# Shaping a minibinder for a rhodanese-like domain

The target is a rhodanese-like domain-containing protein from Bacteroidota, and the sequence used may be just one domain of it.

Target sequence: MIAVFMASQCVYGQQTASCEQAEFDAEVRRYLSFEVHAIDVSTLWDKREDVIILDARESEEYRVSHIPGAIHVGYRQFDPKSLESIPKEASIVVYCSIGYRSEKIAGRIQDAGFKHVENVFGSIFEWTNRGYPLVDARGEPTERLHTYSRKWSRWVNHPSVIKTW

Starting binder, a helical miniprotein of 85 residues: QREREREERERERLAREIARNAEPYRREVRAYLERGDPESVQKARILLSAVRIARRKTPGRSALEEIARDLERTPRLERRLEALR

Folding the sequences together gives this model.
């Protein structure tokens, strides 16, 4: 069982995806089962124009800011019917704050028959920590990020970021 | 390496398929926007993203440009499209 999943979705020893800061990397790994292939934010940056990017956070979090081009699909209210017209061969990447909620949503998308679904390891926290751009609800550049809670805000440490929770 | 190349070929094949058969997708986006309820608008948003990706991969992008122009030139659909932004 485990070997089959690892061979099909991961490459040797928890894959190549990682976060730059070792403590955050370890924290993210505590939450992921790797049932869905995980990519790091630099891989998403490189292919961002070629994949459908889905935000699996709550609407409040998305409205503060999100990854440019990302479409809000939510976590508790996610409905797979939103994808009913999309070819099953489409490349889909799902993110949330650190990758936990998005792993669950990505798994449900795989269960609906989509063949190329990936999770983002470290998600918008890592994206932000590496200085990649964020946009607000109007699509304008922003320095703001919703960090889910005060407790989780400690993992977002880019000097320019204005955190909210 | 070979897996990455296979995935790239699959993405290119999908983009060509969408470009070659854009009419069904255009019609579907239009239908969703005409219904106008939040669930249909969400489906339109996601489908339009897939169409835009295919547009980038396809040289002579006339069919995809027609989809974009049609959506922007239908006054009722333009108002709903603006509400998405």
């Amino acid at each position: 069982m485990i070997a089959v999943f690892m061979a099909s979705q991961c490459v040797y020893g928890q894959q190549t995806a990682s976060c730059e800061q070792a403590e955050f990397d370890a924290e993210v790994r505590r939450y992921l089962s790797f049932e869905v292939h995980a990519i790091d934010v630099s891989t998403l940056w490189d292919k961002r124009e070629d994949v459908i990017i889905l935000d699996a956070r709550e609407s409040e979090e998305y409205r503060v800011s999100h990854i440019p081009g990302a479409i809000h699909v939510g976590y508790r209210q996610f409905d797979p019917k939103s994808l009913e017209s999309i070819p099953k061969e489409a490349s889909i990447v799902v993110y949330c704050s650190i990758g936990y909620r998005s792993e669950k949503i990505a798994g449900r998308i795989q269960d609906a028959g989509f063949k190329h679904v990936e999770n983002v390891f470290g998600s918008i926290f890592e994206w932000t920590n590496r200085g990649y751009p964020l946009v607000d609800a109007r699509g304008e550049p922003t320095e703001r990020l919703h960090t889910y809670s005060r407790k989780w805000s400690r993992w977002v440490n880019h000097p320019s970021v204005i955190k909210t929770w | 390496q070979r897996e990455r190349e296979r995935e790239e070929r699959e993405r290119e094949r999908l983009a060509r398929e969408i470009a070659r058969n854009a009419e069904p997708y255009r019609r579907e986006v239009r239908a969703y926007l005409e219904r106008g309820d939040p669930e249909s608008v969400q489906k339109a948003r996601i489908l339009l993203s897939a169409v835009r990706i295919a547009r980038r991969k396809t040289p002579g992008r006339s069919a995809l440009e027609e989809i974009a122009r049609d959506l922007e030139r239908t006054p009722r659909l333009e108002r709903r499209l603006e509400a998405l932004r």

The site on the target includes the hydrophobic residues I52, L54, I71, L83 and I86. Around them lie an acidic loop carrying E49 and D50, the polar loop residues E84 and S85, and the strand residues S91, H116 and E118.

All structures and binding effects here are model predictions, so experiments could show something different. Each variant makes a substitution in the running best, initially the starting binder, and is compared with it.

## Helices 2 and 3 against the target's loops

What does K to D at position 43 do, given that this helix 3 lysine lies against target K81, S82 and E84 and forms a salt bridge with E84?

Predicted affinity decreases sharply, and no reliable binding pose emerges. Aspartate probably turns an attraction to E84 into a repulsion. Lysine stays.

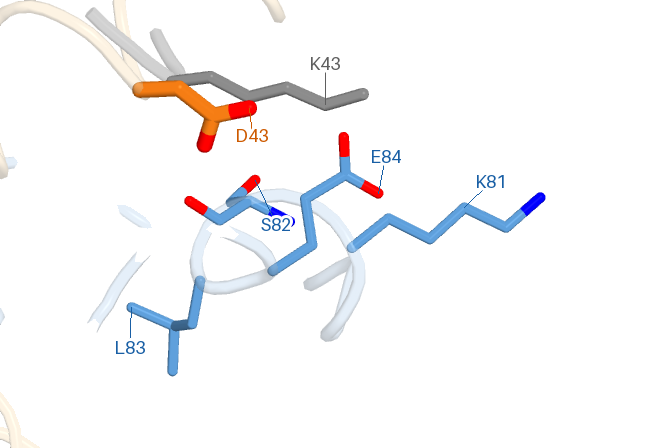
K to D at position 43, overlaid on the earlier pose, with the old side chain gray, the new one orange and target K81, S82, L83 and E84 blue. In every panel, a dashed line is a polar contact in that particular model; some don't hold up in repeat predictions, and the text doesn't count them.

Binder E28, on helix 2, hydrogen bonds to target S85. How does E to I at position 28 fare?

The variant scores below the running best and is dropped. Its placement on the target is uncertain, but isoleucine's side chain cannot hydrogen bond, so it likely leaves the serine short of a partner.

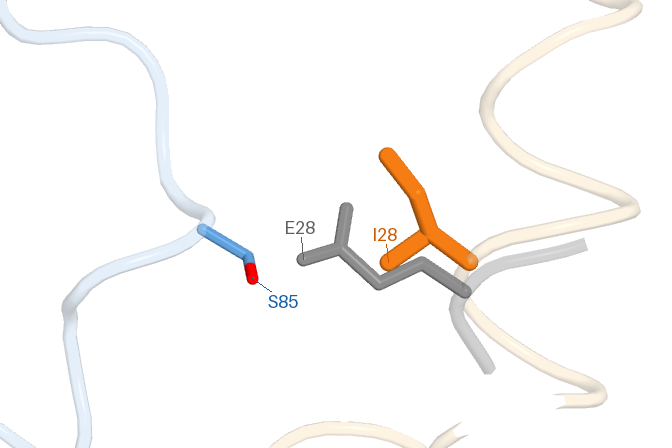
E to I at position 28, overlaid on the earlier pose near target S85.

What follows from K to R at position 57, where the helix 3 lysine rests against target D50?

Predicted affinity is essentially unchanged, and the substitution is not kept. Arginine forms a salt bridge with D50, but the ion pair may gain little over contact with water.

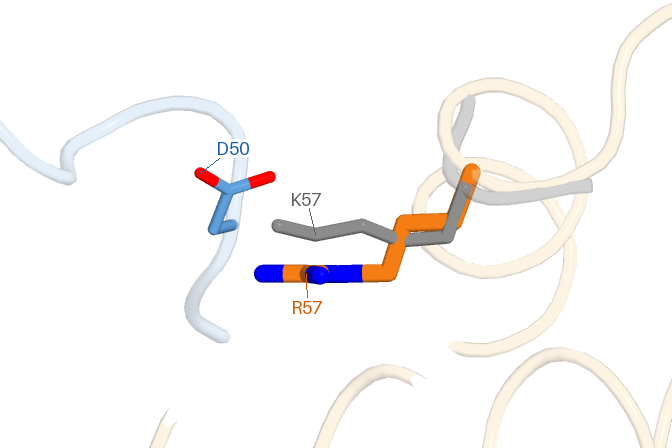
K to R at position 57, beside target D50.

Binder Q42, also on helix 3, hydrogen bonds to the backbone of target H72. What happens with Q to Y at position 42?

The predicted effect is strongly negative, so glutamine remains. The variant has no dependable pose, possibly because a large, rigid ring cannot fit so near the target's backbone.

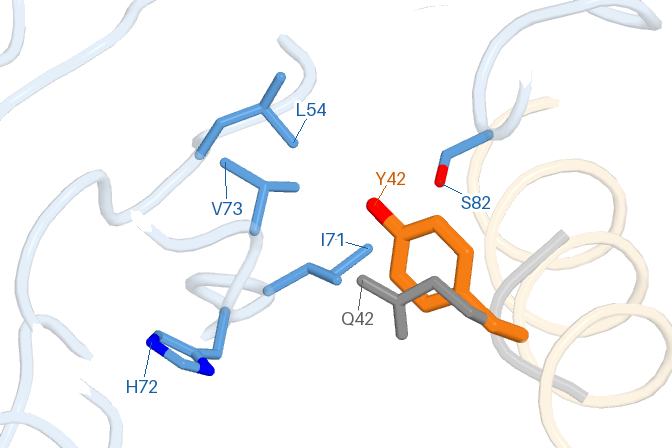
Q to Y at position 42, overlaid on the earlier pose with target L54, I71, H72, V73 and S82.

Binder Y25, on helix 2, leans on target P87. What is the effect of Y to H at position 25?

The predicted effect is about neutral, so tyrosine stays. Histidine makes no consistent contact with the target, which suggests that touching the proline from this position contributes little.

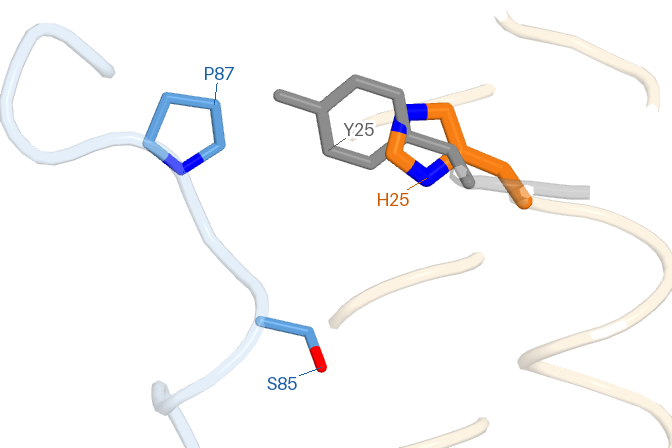
Y to H at position 25, near target S85 and P87.

## Helix 1 beside target H116

On helix 1, binder E10 hydrogen bonds to target H116. What comes of E to D at position 10, which keeps the charge on a shorter side chain?

Predicted affinity increases greatly, and this variant becomes the running best. Aspartate keeps the hydrogen bond and also settles against target E89 and H116. Nearby, binder E7 gains a hydrogen bond to target S91 and contact with S91 and H116. The shorter side chain may let this part of the helix sit more snugly against the target's strands.

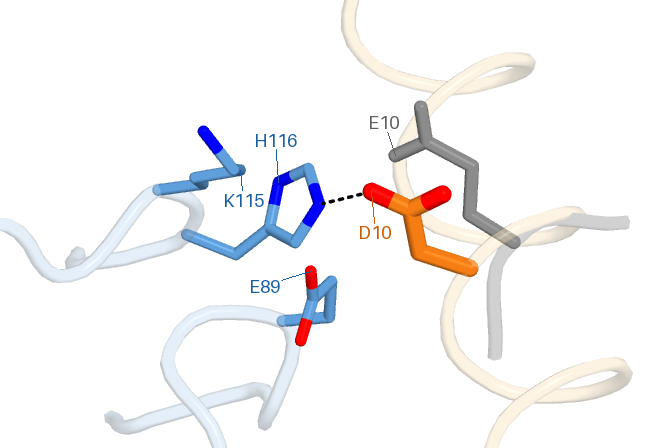
E to D at position 10, with target E89, K115 and H116.

## Helix 3 across the hydrophobic patch and its rim

Binder I46 sits among target I71, S82, L83 and I86. How does the design respond to I to V at position 46?

It scores far below the running best, with no well-defined pose, and isoleucine is retained. Valine is only one carbon smaller, but that may be enough to leave a gap in a closely fitted hydrophobic cluster.

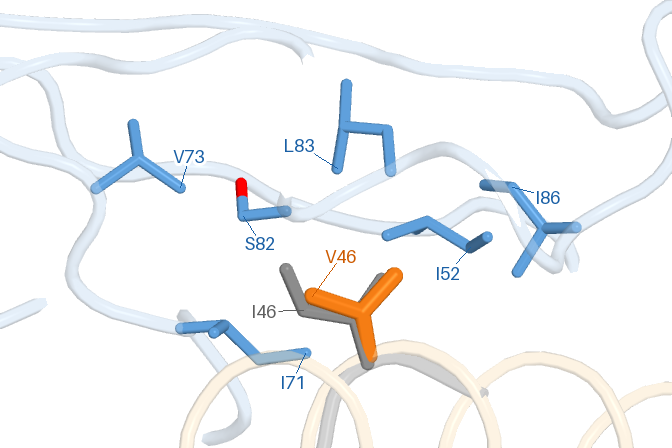
I to V at position 46, among target I52, I71, V73, S82, L83 and I86.

Binder R56 lies along target E49, hydrogen bonds to its backbone and forms salt bridges with E49 and D50. What does R to L at position 56 change?

Predicted affinity holds about steady, and the running best keeps arginine. Leucine still touches E49 but makes none of the polar interactions, while binder R11 is no longer near the like charge of target K47. Salt bridges often repay little more than the cost of shedding water, which may be why these seem dispensable.

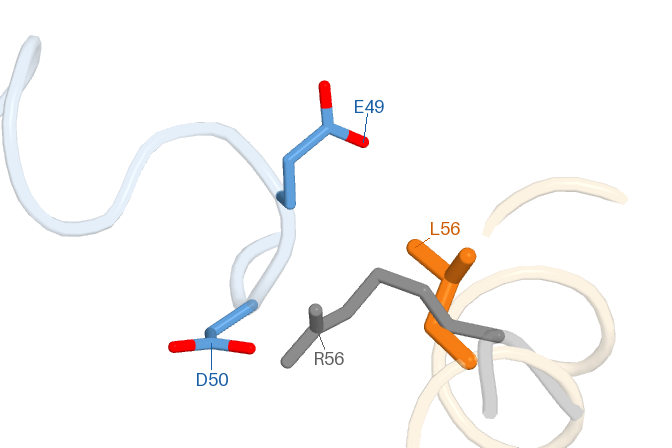
R to L at position 56, beside target E49 and D50.

What about I to V at position 53, where the binder's isoleucine contacts target D50, V51 and I52?

The variant scores roughly level with the running best and is not adopted. Valine reaches D50 and V51 but not I52, which binder A50 now touches, perhaps making up the difference. Binder R56 loses its hydrogen bond to target E49, and binder R11 parts from target K47 and S91. Position 53 appears less tightly fitted than position 46.

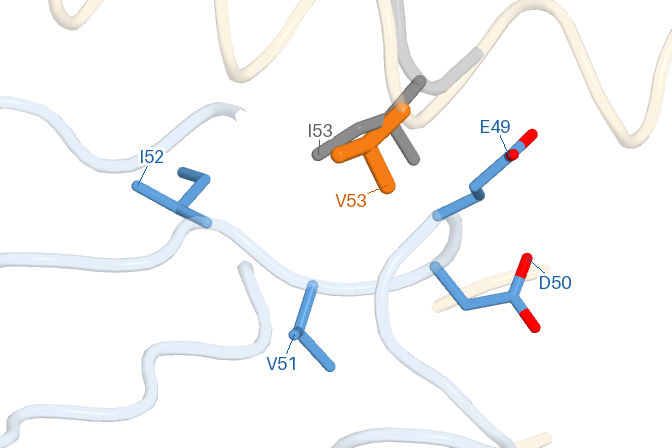
I to V at position 53, with target E49, D50, V51 and I52.

Binder L47 presses against target S85 and I86. Does L to I at position 47 make a difference?

Predicted affinity decreases steeply, and the binder can no longer be placed with confidence, so leucine stays. The two side chains are equal in size, but isoleucine branches next to the backbone, which suggests that shape matters here as well as hydrophobicity.

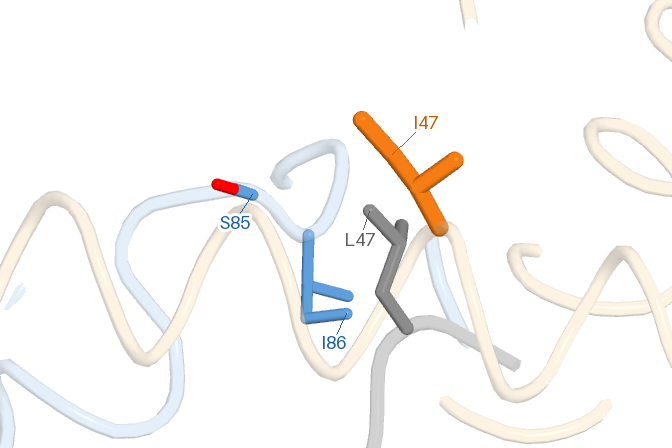
L to I at position 47, overlaid on the earlier pose beside target S85 and I86.

In the running best, K43 contacts target S82 and E84 and still forms its salt bridge with E84. How does K to H at position 43 compare?

The predicted effect is large and negative, and the variant is set aside. Histidine touches target K81 and S82 and hydrogen bonds to the K81 backbone, and binder R11 is no longer close to target K47, but the salt bridge is gone. Since histidine is mostly uncharged, this result and the aspartate one both point to a need for a positive charge that reaches E84.

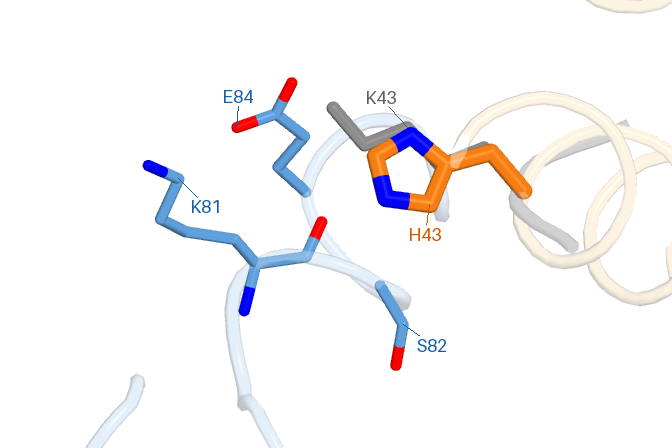
K to H at position 43, with target K81, S82 and E84.

What does I to F at position 46 do, putting an aromatic ring where isoleucine meets target I71, S82, L83 and I86?

This variant scores far below the running best and is discarded. No trustworthy pose is found. Phenylalanine is probably too bulky for a space that valine seems to underfill.

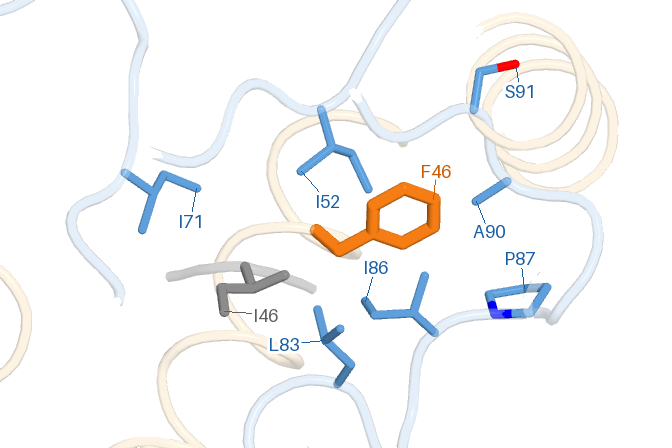
I to F at position 46, overlaid on the earlier pose with target I52, I71, L83, I86, P87, A90 and S91.

## Polar contacts on helices 1 and 3

Binder E7 forms a salt bridge with target K47, hydrogen bonds to S91 and touches S91 and H116, while lying near the like-charged E118. What results from E to N at position 7?

Predicted affinity decreases, so glutamate is kept. Asparagine preserves the hydrogen bond to S91 and the contact with H116, but loses the salt bridge and the packing against S91. Those losses seem to outweigh any relief from repulsion by E118.

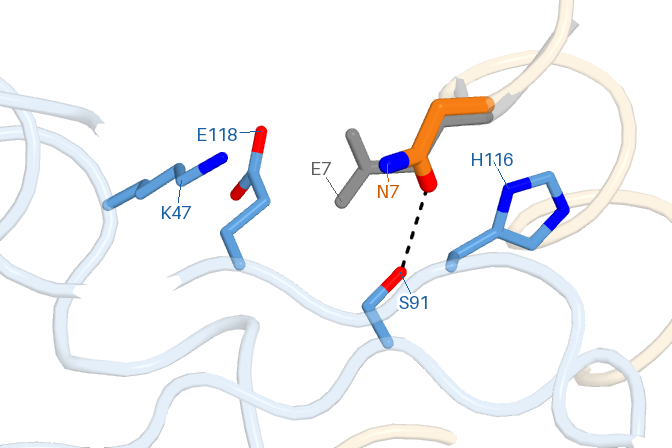
E to N at position 7, with target K47, S91, H116 and E118.

How does Q to T at position 42 fare, replacing the glutamine that hydrogen bonds to the backbone of target H72?

The predicted effect is positive, and the running best now carries T42 along with D10. Threonine gives up the hydrogen bond and only grazes target I71, H72, V73 and S82, so its own contacts do not explain the gain. Together with the tyrosine result, it suggests that a small side chain leaves helix 3 more room to settle.

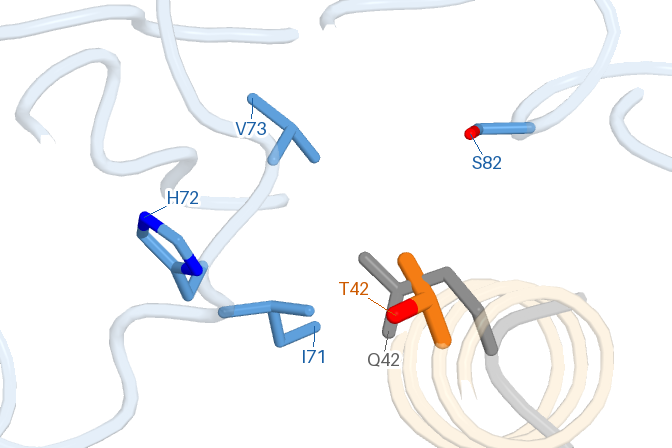
Q to T at position 42, near target I71, H72, V73 and S82.

In this new running best, E7 hydrogen bonds to target S91, touches H116 and remains near E118. What is the outcome of E to Y at position 7?

The variant scores below the running best and is not carried forward. Tyrosine hydrogen bonds to S91 and lies against S91 and H116, but binder R11 loses its own hydrogen bond and packing with S91. The ring may crowd out its neighbour, and like asparagine it lacks a negative charge that could be useful here.

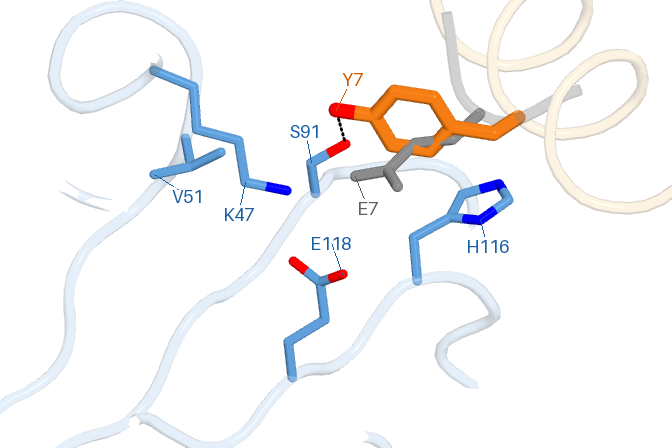
E to Y at position 7, with target K47, V51, S91, H116 and E118.

Binder D10 rests on target E89 and H116 and hydrogen bonds to the histidine. What does D to N at position 10 do, with similar size but no charge?

Predicted affinity decreases markedly, so aspartate stays. Asparagine merely brushes H116. Binder E7 and R11 both lose their hydrogen bonds to target S91, and E7 loses contact with H116, although binder Y25 gains contact with target P87. A short side chain ending in a carboxylate appears to hold this whole polar network in place.

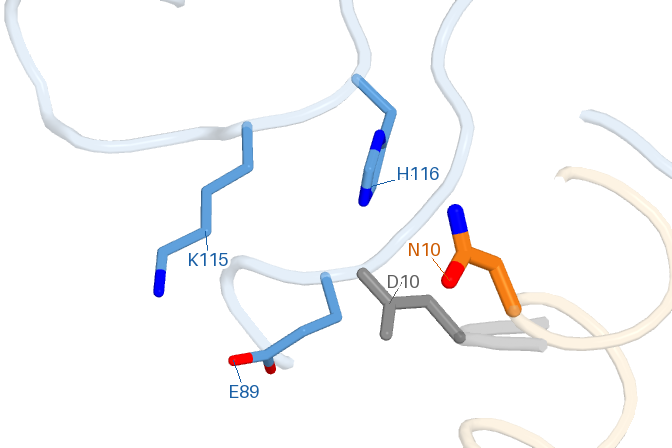
D to N at position 10, with target E89, K115 and H116.

## The middle of helix 3 near target I86

What happens with L to F at position 47, where the binder's leucine lies against target S85 and I86?

The predicted effect is strongly negative, and leucine is retained. Phenylalanine touches S85 but not I86. Binder E17 now meets target P87, and binder E28 comes near the like charge of target E84. Binder E7 and R11 lose their hydrogen bonds to target S91, and E7 leaves H116. Such scattered changes suggest that the ring shifts the whole binder.

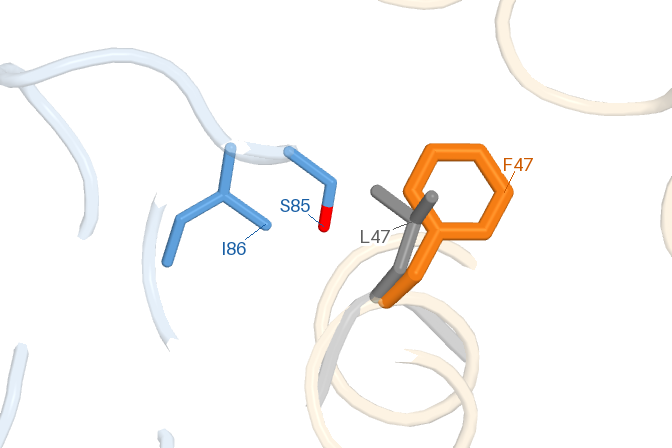
L to F at position 47, beside target S85 and I86.

Binder I46 now contacts target I52, L54, I71, S82, L83 and I86. How does I to N at position 46 turn out?

It scores far below the running best, yields no reliable pose and is dropped. A polar amide in this largely hydrophobic pocket would probably lose its hydrogen bonds to water without finding replacements.

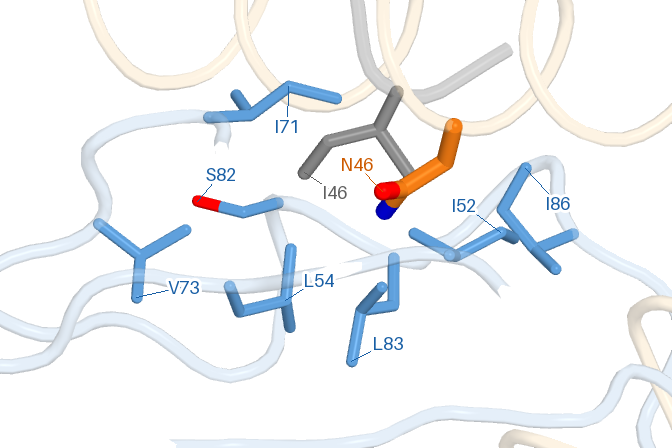
I to N at position 46, overlaid on the earlier pose with target I52, L54, I71, V73, S82, L83 and I86.

## The whole interface

The best design overall combines E to D at position 10 with Q to T at position 42. It scores far above the starting binder, and its interface is predicted with confidence.

Final sequence: QREREREERDRERLAREIARNAEPYRREVRAYLERGDPESVTKARILLSAVRIARRKTPGRSALEEIARDLERTPRLERRLEALR

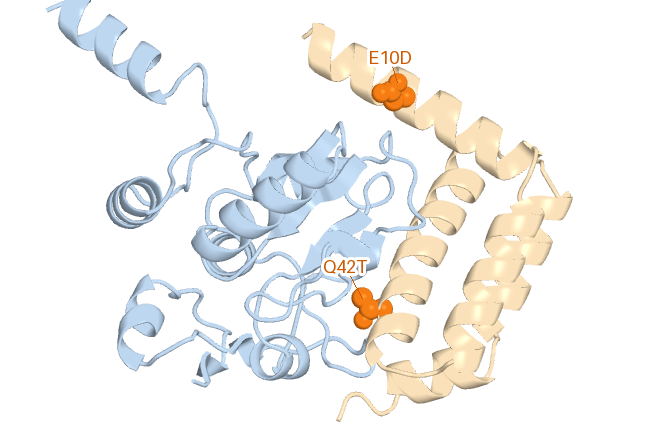
The final complex, with the target pale blue, the binder pale orange and the substituted side chains D10 and T42 as orange spheres.

What does this target want from a binder?

The predictions favor closely fitted aliphatic side chains on helix 3, with isoleucine at position 46 in the hydrophobic patch and leucine at position 47 against target S85 and I86. Beside them, they favor lysine at position 43 to pair with target E84, and a small residue such as threonine at position 42. On helix 1, they favor aspartate at position 10 against target H116 and glutamate at position 7 near target S91. On helix 2, position 28 does better with glutamate, a hydrogen bond partner for target S85, than with a hydrophobic side chain.

Positions 25, 53, 56 and 57 each tolerate the one substitution tried, without predicted gain. The predictions argue against smaller, aromatic or polar replacements at position 46, altered branching or a ring at 47, a bulky ring at 42, and removing the charge at 7, 10 or 43.